The binder covered a mostly helical surface of an HPF/RaiA family ribosome-associated protein from Clostridioides, where a patch of aromatic and aliphatic side chains lay between polar and charged edges. All structures and outcomes here were computed rather than measured, with each change in binding judged by how a structure prediction model rated the variant's interface.

Target sequence: MDIKIIKKHNKEISKDIELAIHQKLNFLEVFLKENDYIKITVEQNKLSYKIELLLEYNKKIIKMNEVSGDFFSSLEKITNRLKRKLYKIYHMNLNVDSNNIPFKKVIKTTNKQKKEDIKRKQIKLKPMSEEEAFLQMELLGYSYFLFYNQNFIMSLIHLNKNGQYELIEGFLK

Starting minibinder, 66 residues: QSIEDMTRKELQEFAPQFARYVAEKSGSERLGRAALSALQFSEDVDEEEARPLAAFYMEIFTRALQ

Folding the sequences together gives this model.
Amino acid sequence: MDIKIIKKHNKEISKDIELAIHQKLNFLEVFLKENDYIKITVEQNKLSYKIELLLEYNKKIIKMNEVSGDFFSSLEKITNRLKRKLYKIYHMNLNVDSNNIPFKKVIKTTNKQKKEDIKRKQIKLKPMSEEEAFLQMELLGYSYFLFYNQNFIMSLIHLNKNGQYELIEGFLK
Amino acid sequence: QSIEDMTRKELQEFAPQFARYVAEKSGSERLGRAALSALQFSEDVDEEEARPLAAFYMEIFTRALQ
């Protein structure tokens, strides 16, 4: 990924502004290929800064601008707008049955109505250490316990057939 | 803890940990800094919006590690 900064009216942009642009847009590394680029146009007028952003992602042209008297505030706003836009583009292309990535709807995805009834439980999970998870499992009298560890890896503690506790870690592929 | 239950403060405190995980797992400090940047949201993004955005960007960076 390459960031091309265009200075309107041949006005020099301070080094602090250039560094801020790179730091705020660095997250685009995960979306763009090595040969892709982002065009940032900065126009400074007497009392205002205009930032214009142009990039192509997933065959779509993304163009947006912000104007304010504070460059860094405008940079924050345009960055957040871009993050929202990429979220929306991603979900329009990934799944026509889902409008969003709903935090709470993931648990409702399947219901089997056969001779085996599946009871569904919704659990709010907090990151915790393995030691804390084990303590909670024992205090609540559960034979298994689902949690996210301190590295945000989904983890399950359970007793195996030999009476030994096992920890299973789930990673996304 | 589920991302769905995190406050803005908890998300801000978690972002450096996730960024370090990405950097260590990928062997790329650049990708780690990208992950940190992705999880930084200003006050004009409320908590109800910040959580699904954070979940999305964590998912994207996690897939990039595979």

The binder's third helix laid Leu53, Phe56, Tyr57, Ile60 and Phe61 across that patch, which included target Phe27, Val30, Phe31, Tyr87 and Tyr90. Its second helix ran past target Asn26 and Glu29, and the loop between the two helices met target Asn80, Lys83 and Arg84.

The first step combined Ala34Asn, Ser37Ala, Gln40Thr and Arg63Lys, and it scored above the starting design. On the second helix, Ala34 had simply rested against target Asn26 and Glu29. Asn34 hydrogen-bonded to the backbone of the former and to the latter's side chain, and also reached target Phe27. Ala37 gave up the serine's bonds to the backbone of target Gln23 and Lys24, while Thr40 and Lys63 preserved bonds to target Lys83 and Tyr90, respectively. The binder also shifted, and no single edit could take the credit. All four were carried forward.

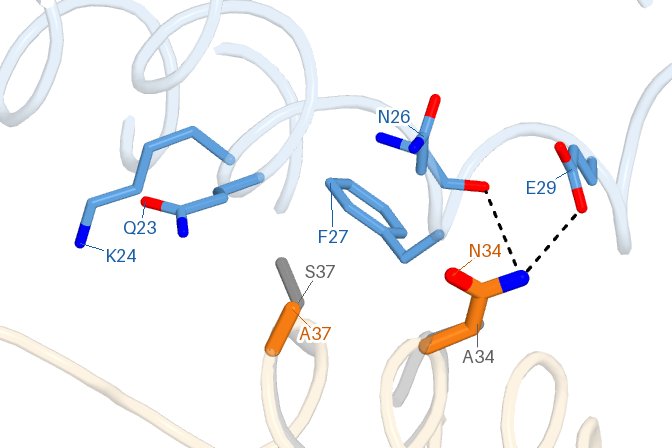
Ser37Ala and Ala34Asn beside target Gln23, Lys24, Asn26 and Glu29, with old side chains gray, new ones orange and target residues blue. Dashes in these pictures mark polar contacts in a single prediction; the discussion ignores those that don't recur across predictions.

Ile60Lys, on the third helix, ranked lower than the best design so far. Isoleucine had nestled against target Val30, Phe31 and Tyr90, whereas lysine kept the aromatic neighbors but lost Val30. A flexible, charged chain probably filled this nonpolar spot less well than a branched hydrocarbon.

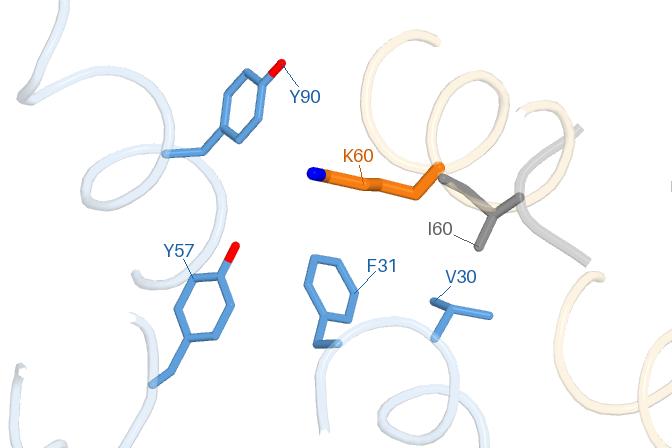
Ile60Lys among the target's Val30, Phe31, Tyr57 and Tyr90.

Ala55Lys left the prediction essentially unchanged and was not kept. Although this position also lay on the third helix, neither residue made lasting contact with the target, which may explain why the added size and charge mattered little.

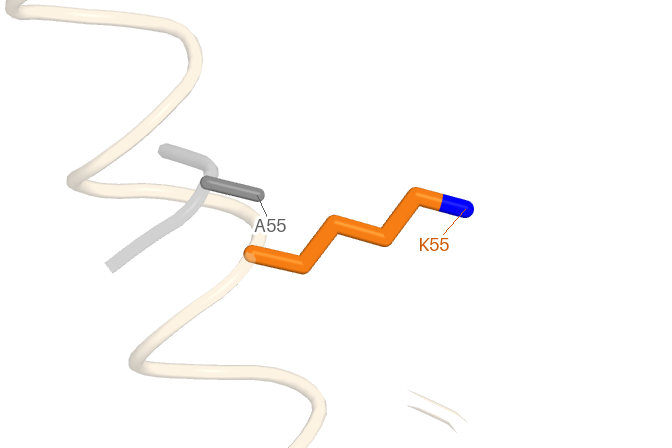
Ala55Lys, with no target residue near enough to be drawn.

Glu48His, near the start of the third helix, scored about level with the best design so far. The glutamate had no consistent partner on the target at this stage, and histidine only grazed target Leu135. Glu48 stayed.

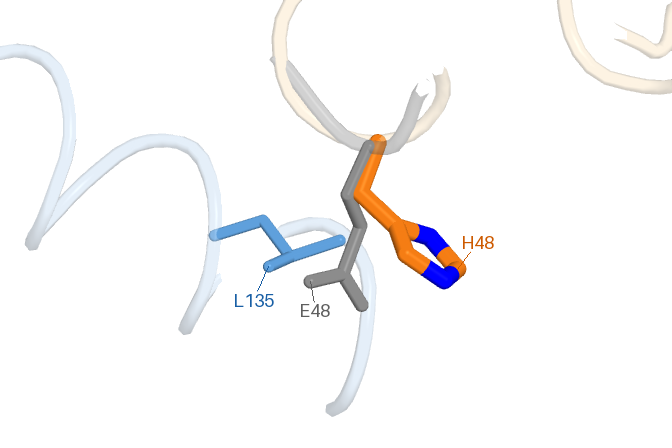
Glu48His near target Leu135, with the old binder overlaid on the new pose.

Phe41Arg, Asp44Glu, Glu49Arg and Ile60Leu together came out far behind in the prediction. The variant could not be placed reliably, so its contacts were unknown. Previously, binder Phe41 had leaned on target Lys83, and binder Glu49 had formed a salt bridge with target Arg84. Putting one arginine opposite another was a plausible source of trouble, but the other edits could have contributed.

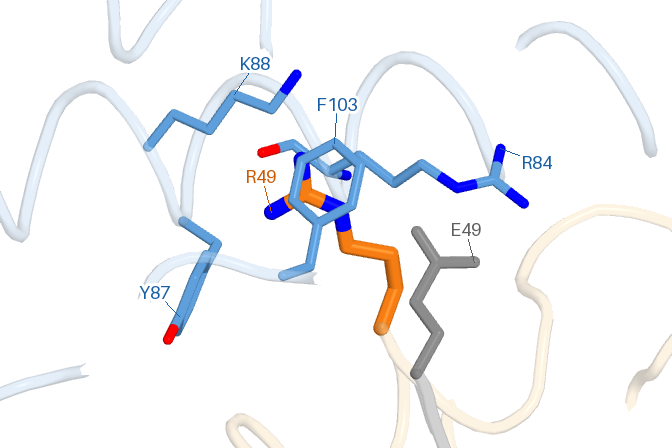
Glu49Arg laid onto the earlier pose, near target Arg84, Tyr87 and Lys88.

Ile60Thr was predicted to destabilize the complex. The smaller, more polar threonine still met target Val30 and Phe31 but no longer reached Tyr90. The binder moved, and its Phe56 lost contact with target His91. Taken with the lysine result, this suggested that position 60 needed enough nonpolar bulk to span the patch.

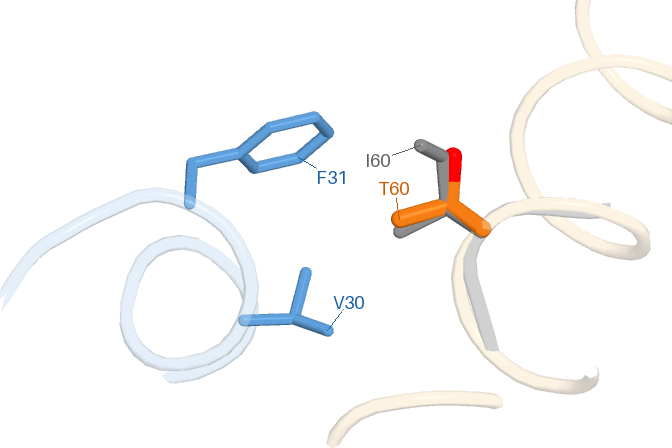
Ile60Thr beside target Val30 and Phe31, with the old binder overlaid on the new pose.

The step combining Phe41Tyr, Val45Glu, Leu53Arg and Tyr57Ile scored far below the best design so far. No dependable arrangement of the complex emerged. Before the edits, binder Leu53 had lain against target Arg84 and Tyr87, while binder Tyr57 had touched target Phe27 and Phe31 and hydrogen-bonded to the Lys83 backbone. Adding charge and removing a ring here may have disrupted the center of the interface, though the loop edits at 41 and 45 could not be excluded as causes.

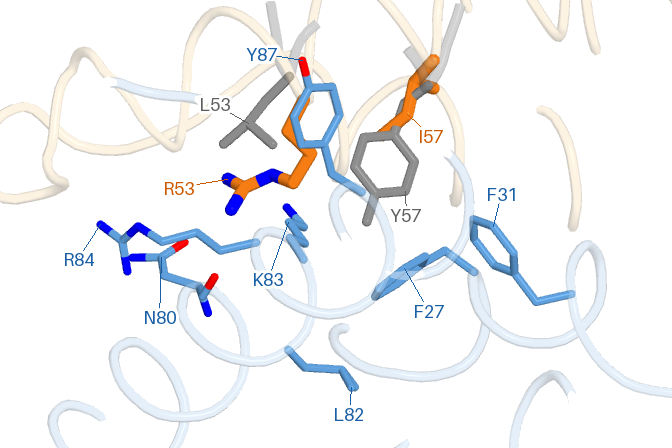
Tyr57Ile and Leu53Arg laid onto the earlier pose, near target Phe27, Phe31, Lys83, Arg84 and Tyr87.

Asp46Pro, in the loop just before the third helix, ranked higher and was carried forward. Aspartate had made no stable contact, and proline merely brushed target Arg84, so the contacts did not explain the gain. Because proline restricts backbone motion, it may have helped hold the loop in a suitable shape.

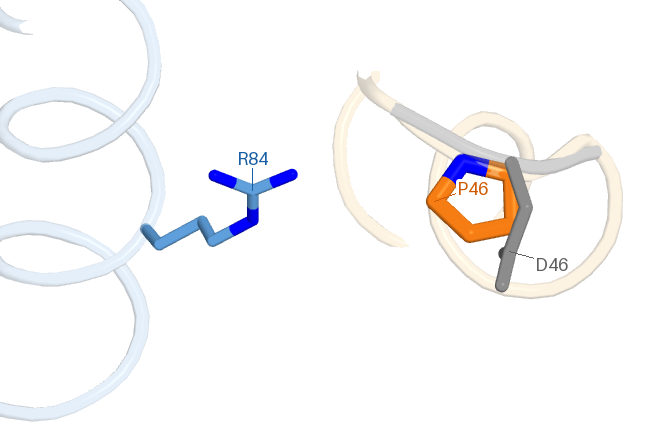
Asp46Pro near target Arg84.

Pro52Ile was predicted to stabilize the complex and became part of the best design so far. From within the third helix, proline had scarcely reached target Tyr87. Isoleucine settled against that ring and extended to target Gln136 and Leu139. The added packing was a likely reason for the gain, and replacing a proline may also have steadied the helix.

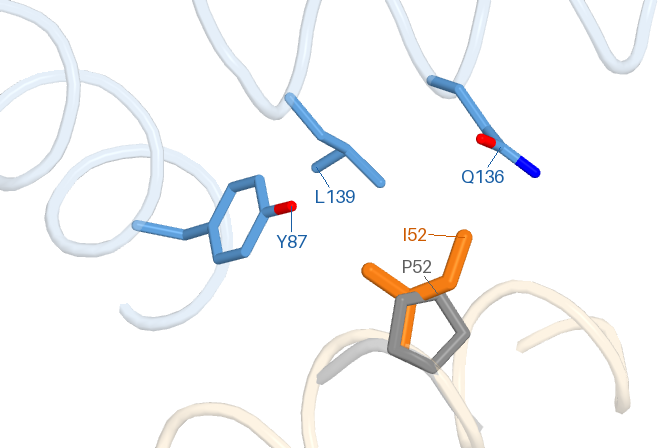
Pro52Ile with target Tyr87, Gln136 and Leu139, the old binder overlaid on the new pose.

With Ala38Leu, Glu48Lys, Glu49Gly and Lys63Gly, the design ranked far lower. Its position on the target was too uncertain to read contacts from. The glycines removed side chains that had bonded to target Arg84 and Tyr90, and glycine also tends to loosen helices. Leucine may have crowded the spot where binder Ala38 had met target Phe27. These possibilities could not be separated from the charge reversal at 48.

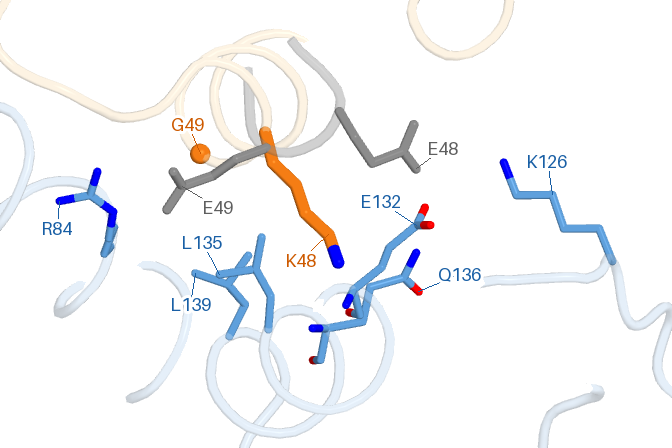
Glu48Lys and Glu49Gly laid onto the earlier pose, near target Arg84, Glu132 and Leu135.

Glu48Asp made no appreciable difference to the ranking and was set aside. By now binder Glu48 lay against target Glu132, bringing negative charges close together. The shorter aspartate withdrew and only skimmed target Leu135. Relief of repulsion may have offset lost packing, or neither mattered much.

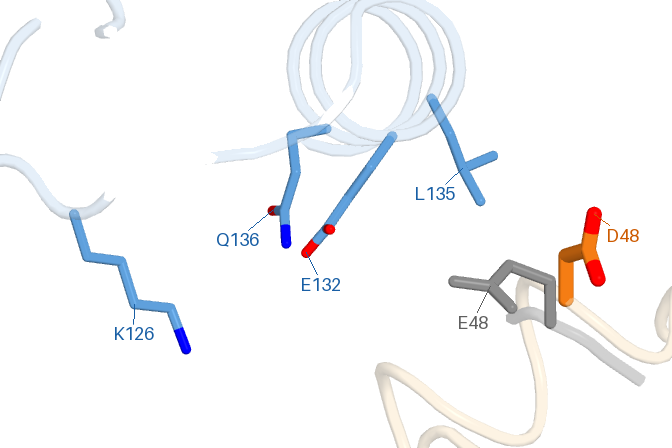
Glu48Asp near target Lys126, Glu132, Leu135 and Gln136.

Phe61Tyr came out about even with the best design so far. The ring stayed against target Val30, and its new hydroxyl bonded to the backbone of target Phe27. Farther along the third helix, however, binder Lys63 lost its bond to target Tyr90, perhaps canceling any benefit. Phe61 was retained.

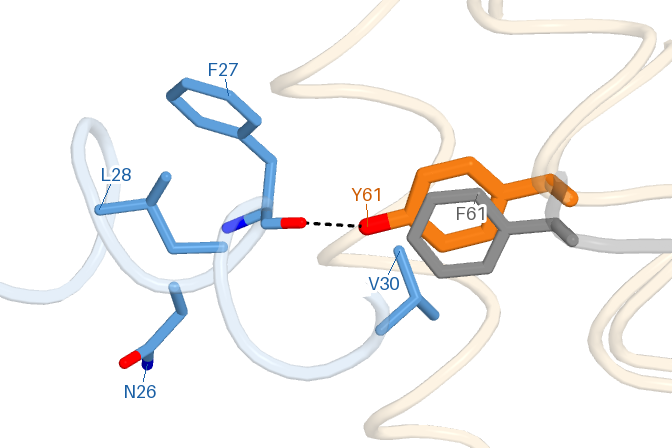
Phe61Tyr beside target Asn26, Phe27, Leu28 and Val30.

Asn34Lys, Ala37Ser, Thr40Gln and Lys63Arg together scored far below the best design so far. The last three edits restored starting residues and their original contacts. Lys34 formed a salt bridge with target Glu29 but lacked the bond to the target's Asn26 backbone, and binder Arg30 lost its own bridge to Glu29. The new charge pair thus appeared to replace an existing one, although the loss could not be assigned to lysine alone.

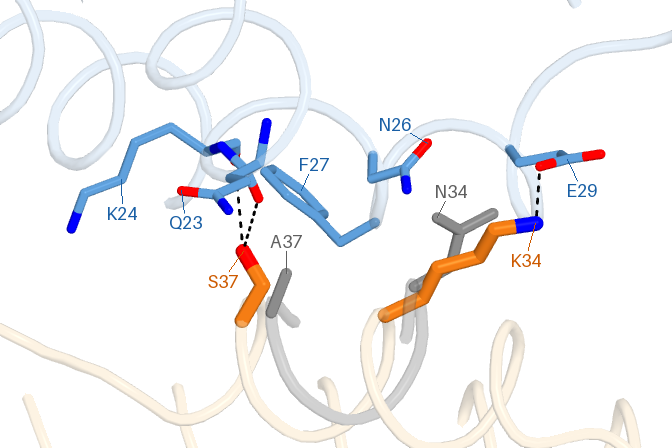
Asn34Lys and Ala37Ser beside target Gln23, Lys24, Asn26 and Glu29.

Phe56Tyr was predicted to destabilize the complex markedly. In the middle of the third helix, phenylalanine had sat among target Phe31, Tyr87, Tyr90 and His91. Tyrosine gained packing and a backbone hydrogen bond with target Leu86 but lost His91. Accommodating a hydroxyl in this largely aromatic pocket probably cost more than the new bond returned.

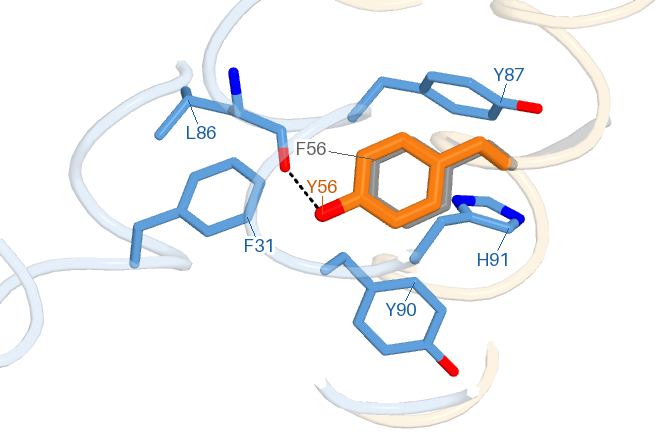
Phe56Tyr among target Phe31, Leu86, Tyr87, Tyr90 and His91.

Asn34Thr fell far behind in the prediction. Threonine still touched target Asn26, Phe27 and Glu29, but the hydrogen bonds to the Asn26 backbone and to Glu29 disappeared. Since this edit stood alone, it suggested that those bonds mattered and that threonine's short, branched side chain could not supply them.

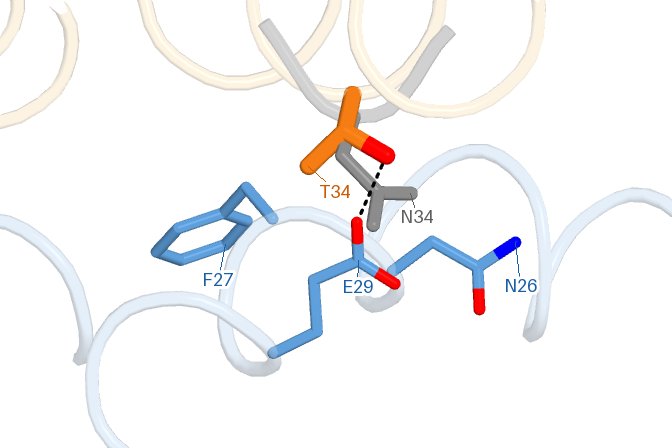
Asn34Thr beside target Asn26, Phe27 and Glu29.

Asn34Gln ranked alongside the best design so far. Despite its extra methylene group, glutamine reproduced the asparagine's packing and its hydrogen bonds to target Asn26 and Glu29, supporting the inference that the amide was the useful feature. Elsewhere, binder Glu4 came near the like charge of target Glu132. Asn34 remained in place.

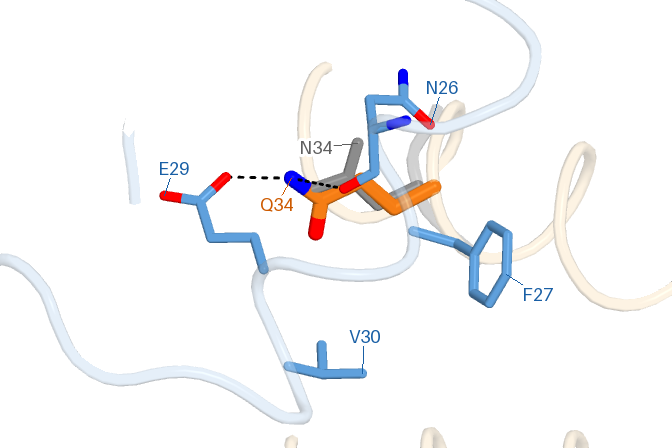
Asn34Gln beside target Asn26, Phe27, Glu29 and Val30.

Ser42Arg, in the loop, scored below the best design so far. Serine had hydrogen-bonded to target Asn80 and, through its backbone, to target Glu76. Arginine lay along target Glu76 and Lys77 without those bonds and without a salt bridge. A small polar residue seemed better suited to this close approach.

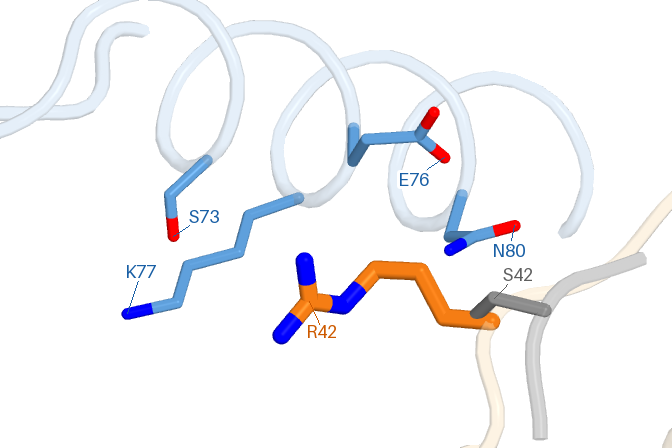
Ser42Arg near target Ser73, Glu76, Lys77 and Asn80.

Glu49Asp came out behind in the prediction. Aspartate preserved the salt bridge with target Arg84 but lost the glutamate's packing against it, and binder Ile52 parted from target Gln136. Side-chain length apparently counted here as well as charge.

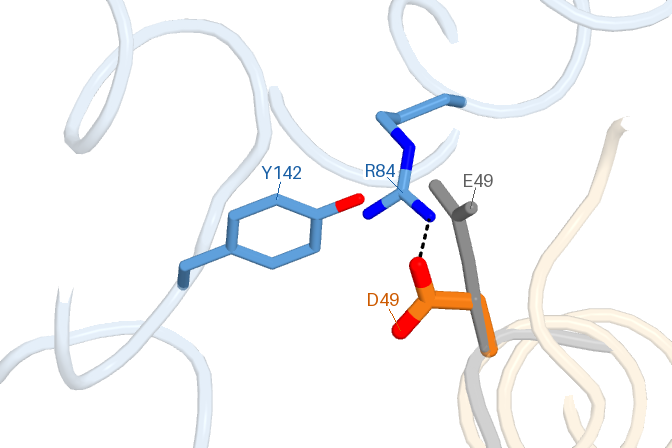
Glu49Asp near target Arg84 and Tyr142, with the old binder overlaid on the new pose.

The combination of Asn34Ala, Glu48Lys, Ile52Glu and Tyr57Phe ranked far lower. Ala34 lacked the amide's hydrogen bonds, and Lys48 found no regular partner. Glu52 lost target Gln136 and Leu139 and hardly met Tyr87, while Phe57 kept its packing but could not bond to the backbone of target Lys83. The binder shifted, bringing its Leu53 against target Lys83 and its Phe56 against target Leu86. Several losses probably added up, in unknown proportions.

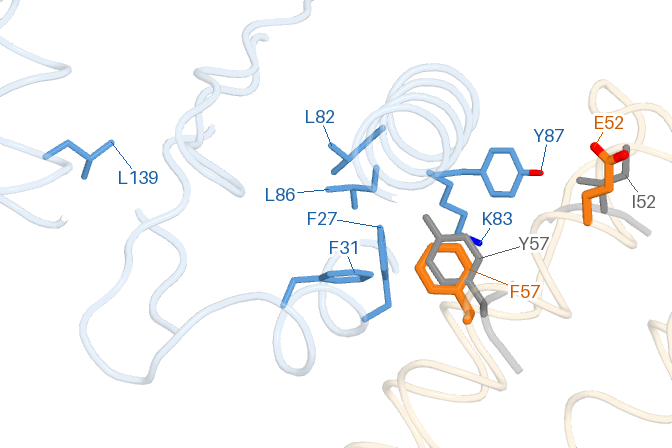
Tyr57Phe and Ile52Glu near target Phe27, Phe31, Lys83, Tyr87 and Leu139.

The best design overall carried Ala34Asn, Ser37Ala, Gln40Thr, Asp46Pro, Pro52Ile and Arg63Lys. It scored far above the starting design, and its interface was predicted with confidence.

Final sequence: QSIEDMTRKELQEFAPQFARYVAEKSGSERLGRNALAALTFSEDVPEEEARILAAFYMEIFTKALQ

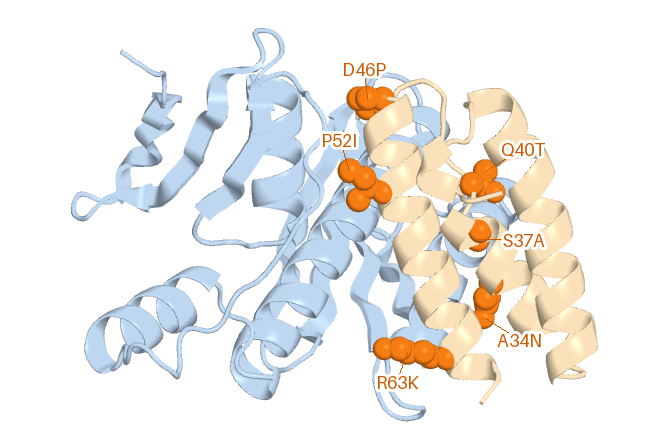
The final complex, with the target pale blue, the binder pale orange and side chains that differ from the start as orange spheres.

For this target, the predictions favored a binder with a largely nonpolar face on its third helix: isoleucine at 52 reaching target Tyr87 and Leu139, phenylalanine at 56 in the aromatic pocket, and isoleucine at 60 spanning target Val30, Phe31 and Tyr90. Binder Leu53 and Tyr57 belonged to the same face, though neither was edited alone. Around it, the predictions favored an amide at 34 for target Asn26 and Glu29, a small polar serine at 42 for target Glu76 and Asn80, proline at 46 in the loop, and the full reach of glutamate at 49 for target Arg84.

Binder positions 48, 55 and 61 tolerated the single edits tried. The changes to avoid, by these predictions, were a hydroxyl on the ring at 56, a charged or small polar residue at 60, loss of the amide at 34, a bulky arginine at 42 and a shorter acid at 49.